Scientist: The target is a DUF1643 domain-containing protein from the Terrabacteria group: MRRKRSVKTGAIFDLTEQYRYVLWREWDSTMLRVGFVMLNPSQADAIADDPTIRRCIGFARAWGYGALEVVNLFAYRTAFPKFLRQVSDPVGSDNDLHLEQFARRVDRIVLAWGNWGSLYGRDQAVLEQLIACKSLYCFGLTKNQQPRHPLYLKRNATVRAITSKTPLLVEHVGME

The starting design is a 68-residue minibinder: MAEEIMELLGMTEDQKEAFEDFWEEVQEIIEEDPDYTADDFAEAASGALNMRLTPEEVELLQEFFDAQ

This is the structural model for those sequences.
Amino acid sequence: MRRKRSVKTGAIFDLTEQYRYVLWREWDSTMLRVGFVMLNPSQADAIADDPTIRRCIGFARAWGYGALEVVNLFAYRTAFPKFLRQVSDPVGSDNDLHLEQFARRVDRIVLAWGNWGSLYGRDQAVLEQLIACKSLYCFGLTKNQQPRHPLYLKRNATVRAITSKTPLLVEHVGME
Amino acid sequence: MAEEIMELLGMTEDQKEAFEDFWEEVQEIIEEDPDYTADDFAEAASGALNMRLTPEEVELLQEFFDAQ
């Protein structure tokens, strides 16, 4: 018996599965795709969702998108951000390539990495990479001027555009 | 205080640290959105703690939230 699987759900890992570079879910190929840039992967894989991925699917559906993709500042899989400081390469060797390809595939980018995003200057490095490719959005900013994590928000939260006046981007406007 | 709810749920040290960060951010969110509910809090806490909550633990979290 032949089994045919759609590539509507999936994830890309490194060979050790300790790094997850991209996760995607698609439920309507006729609609646009929304991308989320979060801190780091936890439990979700090619098939199984975790609470954060389920919440992001909910947002994407409510906003009228047909698919989502998730990428991260750090590709290292851990449930608790403090462990990112305990590994020699929390970013992952292919992560920046996957971020570049992600930015070309999605129609809107939502930044959602939380206060740990400043670790190793990763927020600024990824902002610099993405700002030239697409308009950026977030749910809001923390007191530390970081885009809020989606899991902590109400199910009906909305996003706002990140502009040159947004504190997260102010220093980038002066670059070059 | 947050210490009592941490003990009642039997949080590990890693979970306690995550809960402190989580609770601090929720307090910021409530300042911006006073319609945030105890149900929103308990659902978010499950993910923040990487913990499957029993109905009793959900109720404890909701009571903690409402007492603040």

How does it sit?

Colleague: Its second and third helices and nearby loops cover a basic, partly aromatic surface. Binder carboxylates pair with the target's Arg55, Lys82, Arg148, Lys154 and Arg155, while other side chains gather around target Phe80 and Tyr152. All structures and outcomes here are computed predictions about the interface, not measurements. Each round of binder swaps is compared with the baseline, the best design so far.

Scientist: What happens with p.Glu28Arg and p.Glu32Lys?

Colleague: Predicted affinity decreases sharply. Both helix 2 glutamates pair with target Arg148 in the baseline, and Glu28 also hydrogen-bonds to the target's Lys143 backbone. The variant cannot be placed reliably, plausibly because positive charges now face a positive patch.

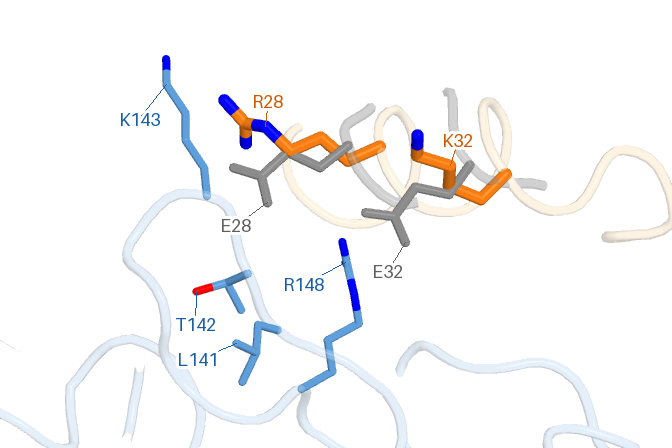
The p.Glu28Arg and p.Glu32Lys swaps, with old side chains gray, new ones orange, and target residues including Lys143 and Arg148 blue. Each close-up shows one of several predicted models, with close polar atoms joined by dashes; a bond that most other predictions lack is treated as absent in the text.

Scientist: And p.Ile29Thr with p.Leu49Tyr?

Colleague: The modelled interaction gets much weaker. Binder Ile29 rests against target Arg148, Tyr152 and Leu153, a patch the smaller, polar threonine only grazes. The new Tyr49 meets target Pro51 and hydrogen-bonds to target Tyr152, but binder Glu25 loses its salt bridge. Lost nonpolar packing may contribute, though neither swap is isolated.

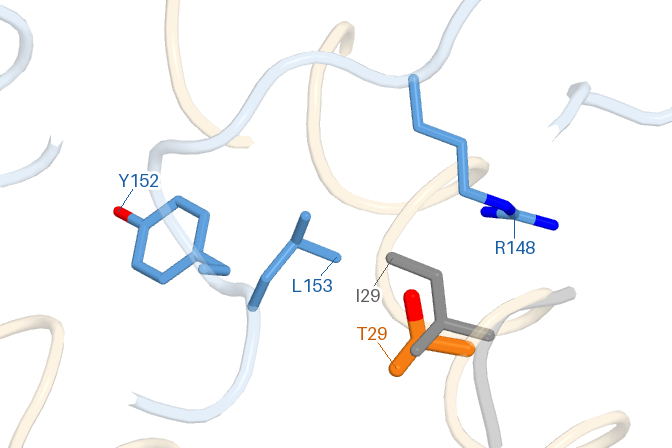
The p.Ile29Thr swap beside target Arg148, Tyr152 and Leu153.

Scientist: What about p.Asp14Trp, p.Asp35Lys and p.Gly47Thr?

Colleague: They underperform badly in silico. Trp14 still lies against target Phe80, Lys82 and Phe83, but cannot reproduce aspartate's salt bridge to that lysine. Binder position 35 remains peripheral, and Thr47 gains contact with target Pro51 and Leu151. The added bulk apparently does not make up for what is lost.

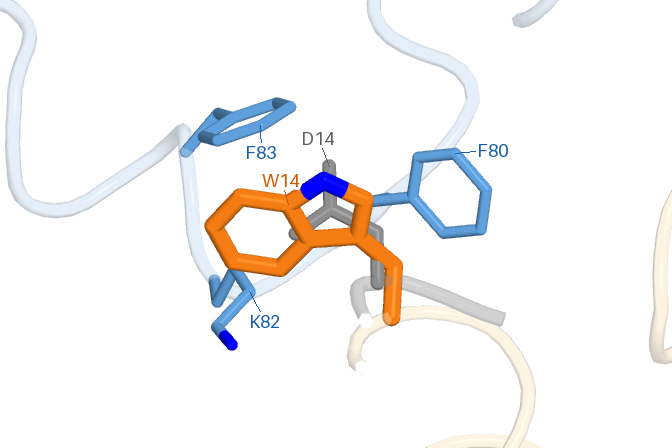
The p.Asp14Trp swap with target Phe80, Lys82 and Phe83.

Scientist: How do p.Glu25Tyr and p.Ala48Phe fare?

Colleague: Predicted affinity decreases greatly. Tyr25 trades a salt bridge with target Arg148 for a hydrogen bond to the target's Asn115 backbone. Phe48 touches target His149 and Leu151 as well as Tyr152. Lost charge or crowding by the rings might outweigh those new contacts.

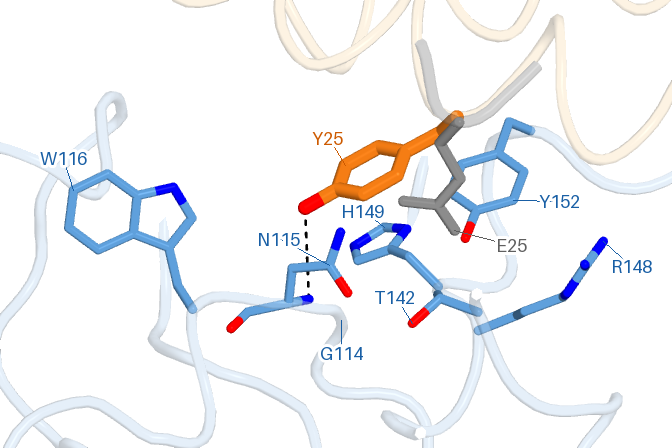
The p.Glu25Tyr swap near target Asn115, Arg148 and Tyr152.

Scientist: And p.Ala18Lys, p.Asp33Glu and p.Glu43Leu?

Colleague: Predicted affinity is essentially unchanged, so the baseline stays. Lys18 keeps contact with target Phe80, and Glu33 preserves the salt bridge to target Lys154. Leu43 gives up bridges to target Arg55 and Arg155 and leans on the latter, suggesting those charge pairs are dispensable in this combination.

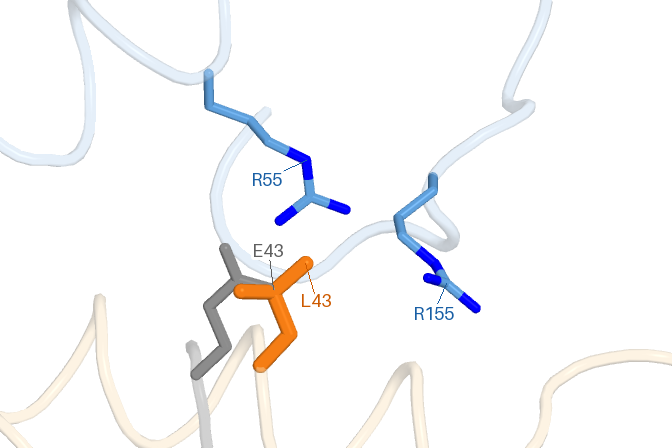
The p.Glu43Leu swap beside target Arg55 and Arg155.

Scientist: What do p.Glu25Asp and p.Glu43Asp do?

Colleague: The modelled interaction gets weaker. Both keep their charge but lose a methylene. Asp43 still pairs with target Arg55 and Arg155, whereas Asp25 stays against target Tyr152 but loses the bridge to target Arg148. That hints that reach matters at position 25.

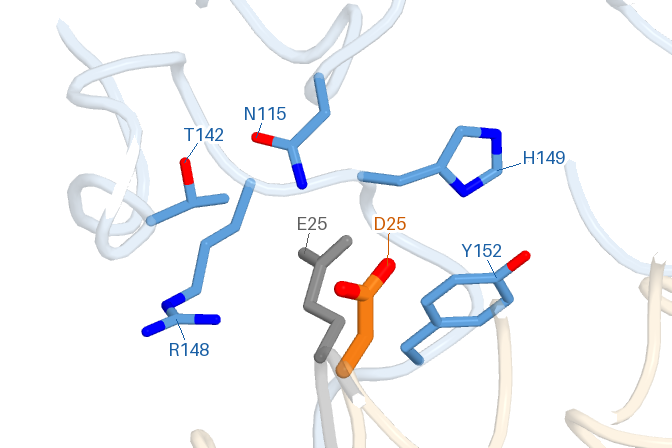
The p.Glu25Asp swap near target Arg148 and Tyr152.

Scientist: How about p.Asp14Ser with p.Tyr36Phe?

Colleague: This pair underperforms in silico. Ser14 offers target Lys82 a hydrogen bond in place of a salt bridge. In the binder's loop, Phe36 lacks the hydroxyl that bonds to the target's Tyr152 backbone, and nearby packing loosens. Either loss could be responsible.

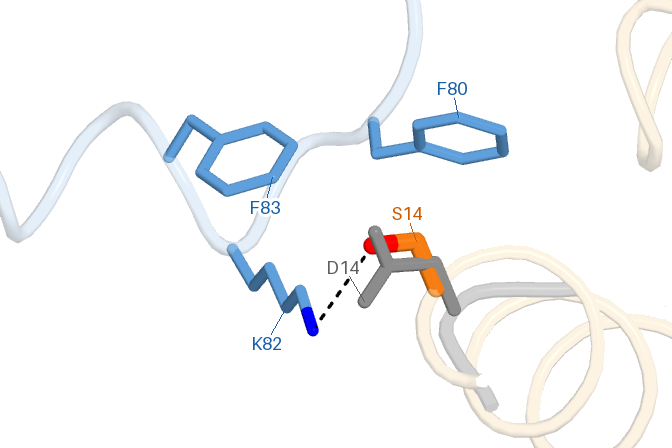
The p.Asp14Ser swap with target Phe80, Lys82 and Phe83.

Scientist: And p.Glu25Trp with p.Asp40Trp?

Colleague: Predicted affinity decreases steeply. In the baseline, Glu25 meets target Arg148 and Tyr152, while Asp40 on helix 3 touches target Lys154. No dependable arrangement emerges for the variant, so poor accommodation of the large indoles is only a guess.

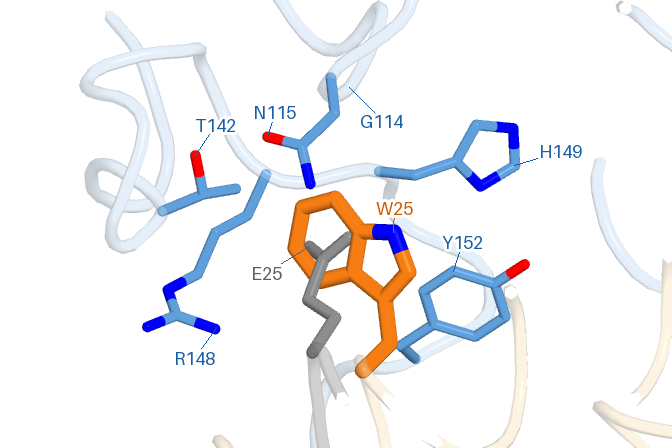
The p.Glu25Trp swap near target Asn115, Arg148 and Tyr152.

Scientist: What comes of p.Phe22Met, p.Glu24Val and p.Asp40Tyr?

Colleague: The modelled interaction gets stronger, and all three enter the baseline. Met22 keeps phenylalanine's contact with target Tyr152, and position 24 has no lasting target contact either way. Tyr40 spans target Lys154 and now Arg155, whose long side chains can suit an aromatic ring.

Elsewhere, binder Asp21 gains a hydrogen bond to target Trp116, and binder Val26 meets target Tyr152 as binder Ala48 eases away. Binder Glu25 loses its bridge to target Arg148 but reaches target Thr142, so that bridge seems not to be essential. No single swap can take the credit.

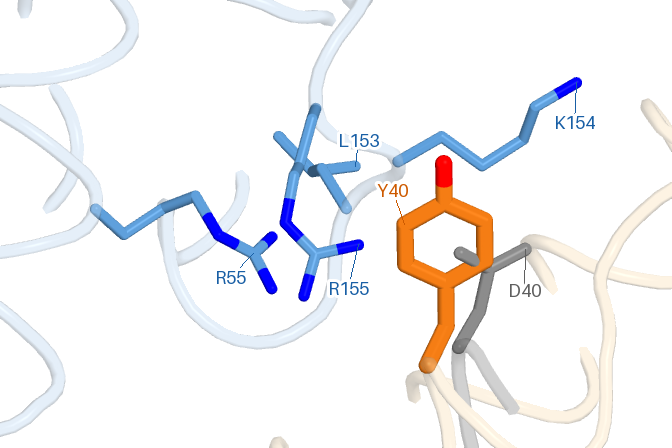
The p.Asp40Tyr swap beside target Lys154 and Arg155.

Scientist: What about p.Gly10Asn and p.Glu57Asp?

Colleague: Predicted affinity stays about level, and neither is kept. These binder positions, in a loop and helix 4, make no persistent target contact before or after. Binder Glu43 loses its contact with target Leu151 at little apparent cost.

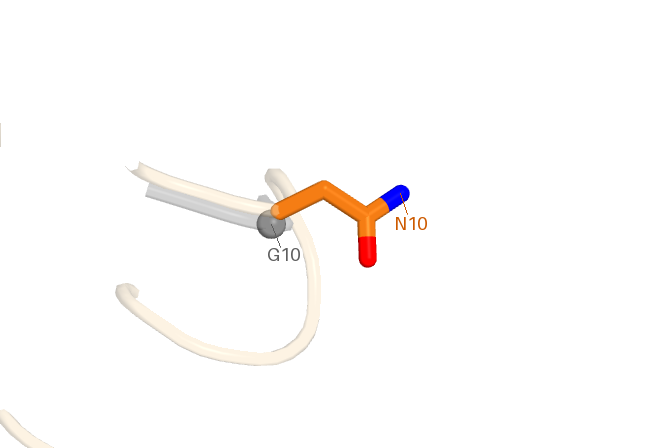
The p.Gly10Asn swap, with no target residue close enough to draw.

Scientist: And p.Tyr40Phe with p.Ala48Pro?

Colleague: The modelled interaction gets far weaker. The baseline's Tyr40 lies along target Lys154 and Arg155, while its Ala48 only brushes target Phe80 and Tyr152. The variant has no trustworthy placement. Proline may disrupt helix 3, but this round cannot separate that from the missing hydroxyl.

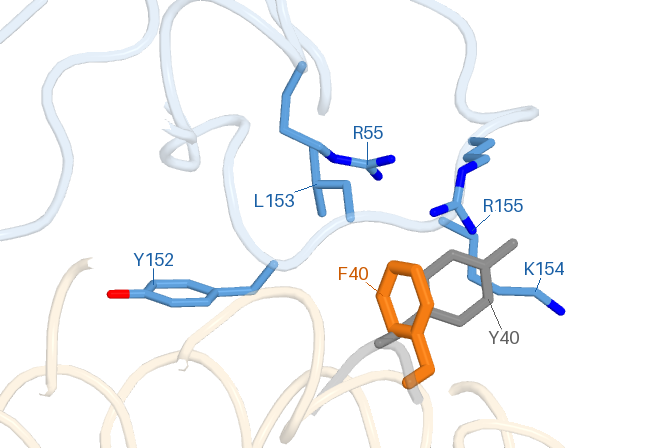
The p.Tyr40Phe swap near target Lys154 and Arg155.

Scientist: How do p.Glu25Thr, p.Glu32Asp and p.Asp33Asn compare?

Colleague: They underperform by a wide margin in silico. The baseline's Glu25 hydrogen-bonds to the target's His149 backbone, and its Glu32 and Asp33 pair with target Arg148 and Lys154, respectively. Shorter reach and less negative charge could undo these links, though the variant's position is too uncertain to tell.

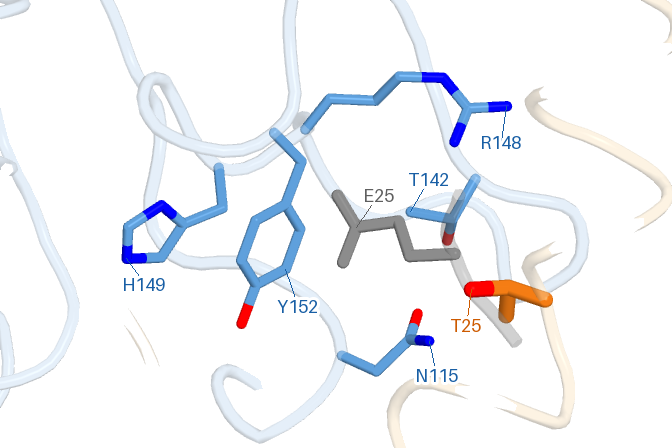
The p.Glu25Thr swap laid onto the earlier design's pose, near target Thr142, His149 and Tyr152.

Scientist: What of p.Glu25Lys, p.Glu28His and p.Tyr40Glu?

Colleague: There is a large decrease in predicted affinity. The swaps remove Glu25 beside target His149, Glu28 between target Lys143 and Arg148, and the ring against target Lys154 and Arg155. New contacts cannot be read reliably, but adding an acid at 40 evidently does not compensate.

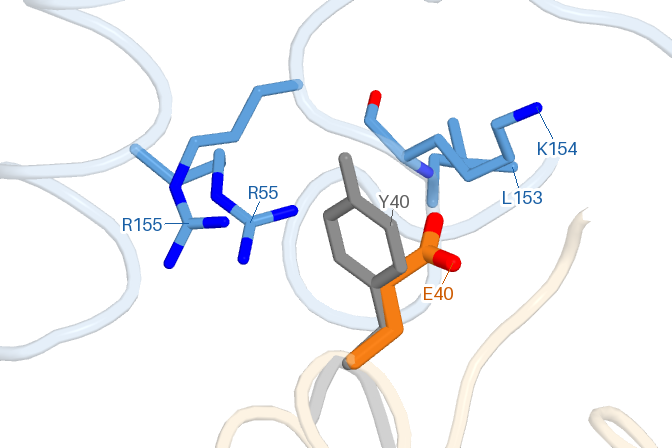
The p.Tyr40Glu swap laid onto the earlier design's pose, near target Lys154 and Arg155.

Scientist: And p.Asp33Glu, p.Tyr36Glu and p.Tyr40Glu?

Colleague: The modelled interaction gets much weaker. All three original residues touch target Lys154. Now Glu33 and Glu40 have no stable partner, and Glu36 bonds to that lysine backbone to backbone, losing tyrosine's bond to target Tyr152. Binder Ala38 and Phe41 meet target Tyr152, suggesting a shifted fit. Negative charge seems a poor substitute for these rings.

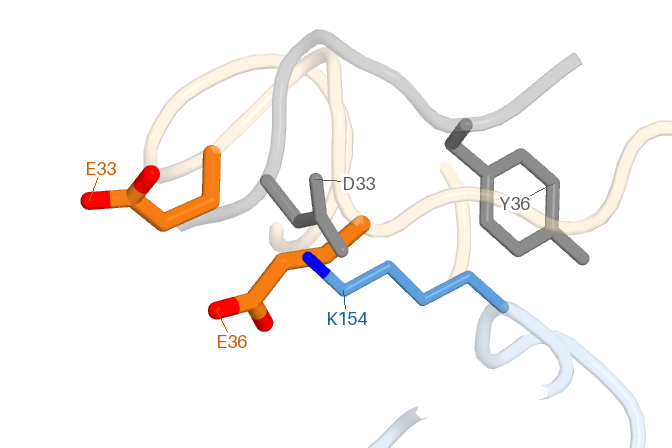
The p.Tyr36Glu and p.Asp33Glu swaps near target Lys154, with the old binder laid onto the new pose.

Scientist: What happens with p.Gln27Arg and p.Ala42Ile?

Colleague: Predicted affinity increases, and both join the baseline. Neither position, on helices 2 and 3, holds a target contact before or after. Binder Glu25 now touches target Asn115 and hydrogen-bonds to its backbone, while binder Glu28 loses its bridge to target Arg148. The contacts do not clearly explain the gain, which may be indirect.

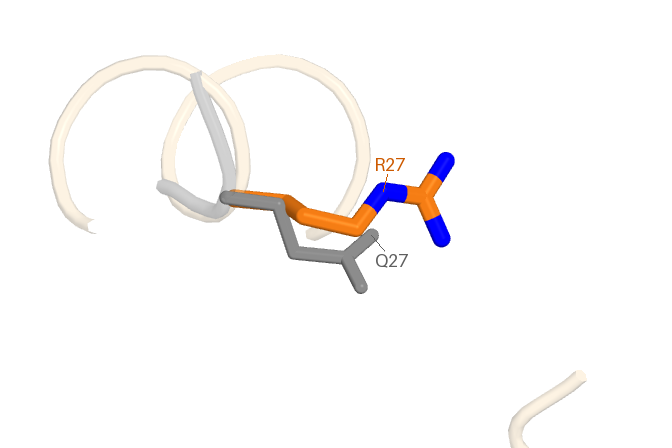
The p.Gln27Arg swap, with no target residue near enough to show.

Scientist: Which design comes out best overall?

Colleague: The one carrying p.Phe22Met, p.Glu24Val, p.Gln27Arg, p.Asp40Tyr and p.Ala42Ile. It far outperforms the start in silico, with a confidently predicted interface: MAEEIMELLGMTEDQKEAFEDMWVEVREIIEEDPDYTADYFIEAASGALNMRLTPEEVELLQEFFDAQ

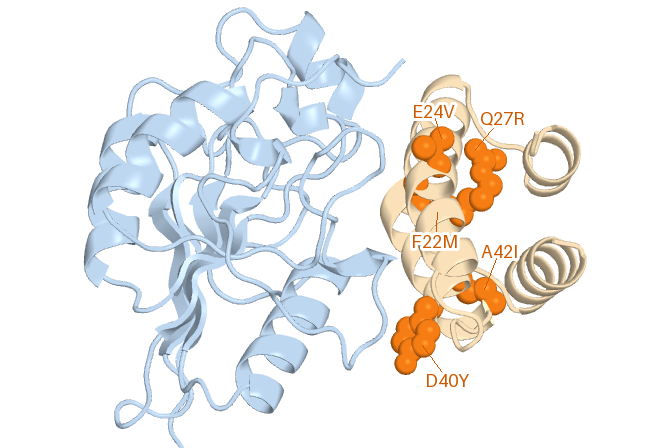
The whole final complex, with the target pale blue, the binder pale orange, and side chains that differ from the start as orange spheres.

Scientist: So what does this target want from a binder?

Colleague: The predictions favor acids facing its basic residues: binder Asp14 and Glu17 at target Lys82, and binder Glu31, Glu32 and Asp33 at target Lys143, Arg148 and Lys154, respectively. They also favor glutamates at binder positions 25 and 28, both reaching the target backbone.

For packing, they favor nonpolar binder residues at 22, 26, 29 and 44 around target Tyr152, with binder Gln15, Ala18 and Asn50 covering target Phe80. Tyrosine suits binder position 36, bonding to the target backbone, and position 40, lying along target Lys154 and Arg155.

They disfavor combinations that reverse the charges at binder positions 28 and 32, replace Asp14 or Glu25, shrink Ile29, put proline in helix 3, or exchange the interface tyrosines for acids. Since every round combines swaps, each preference at a single position remains an inference.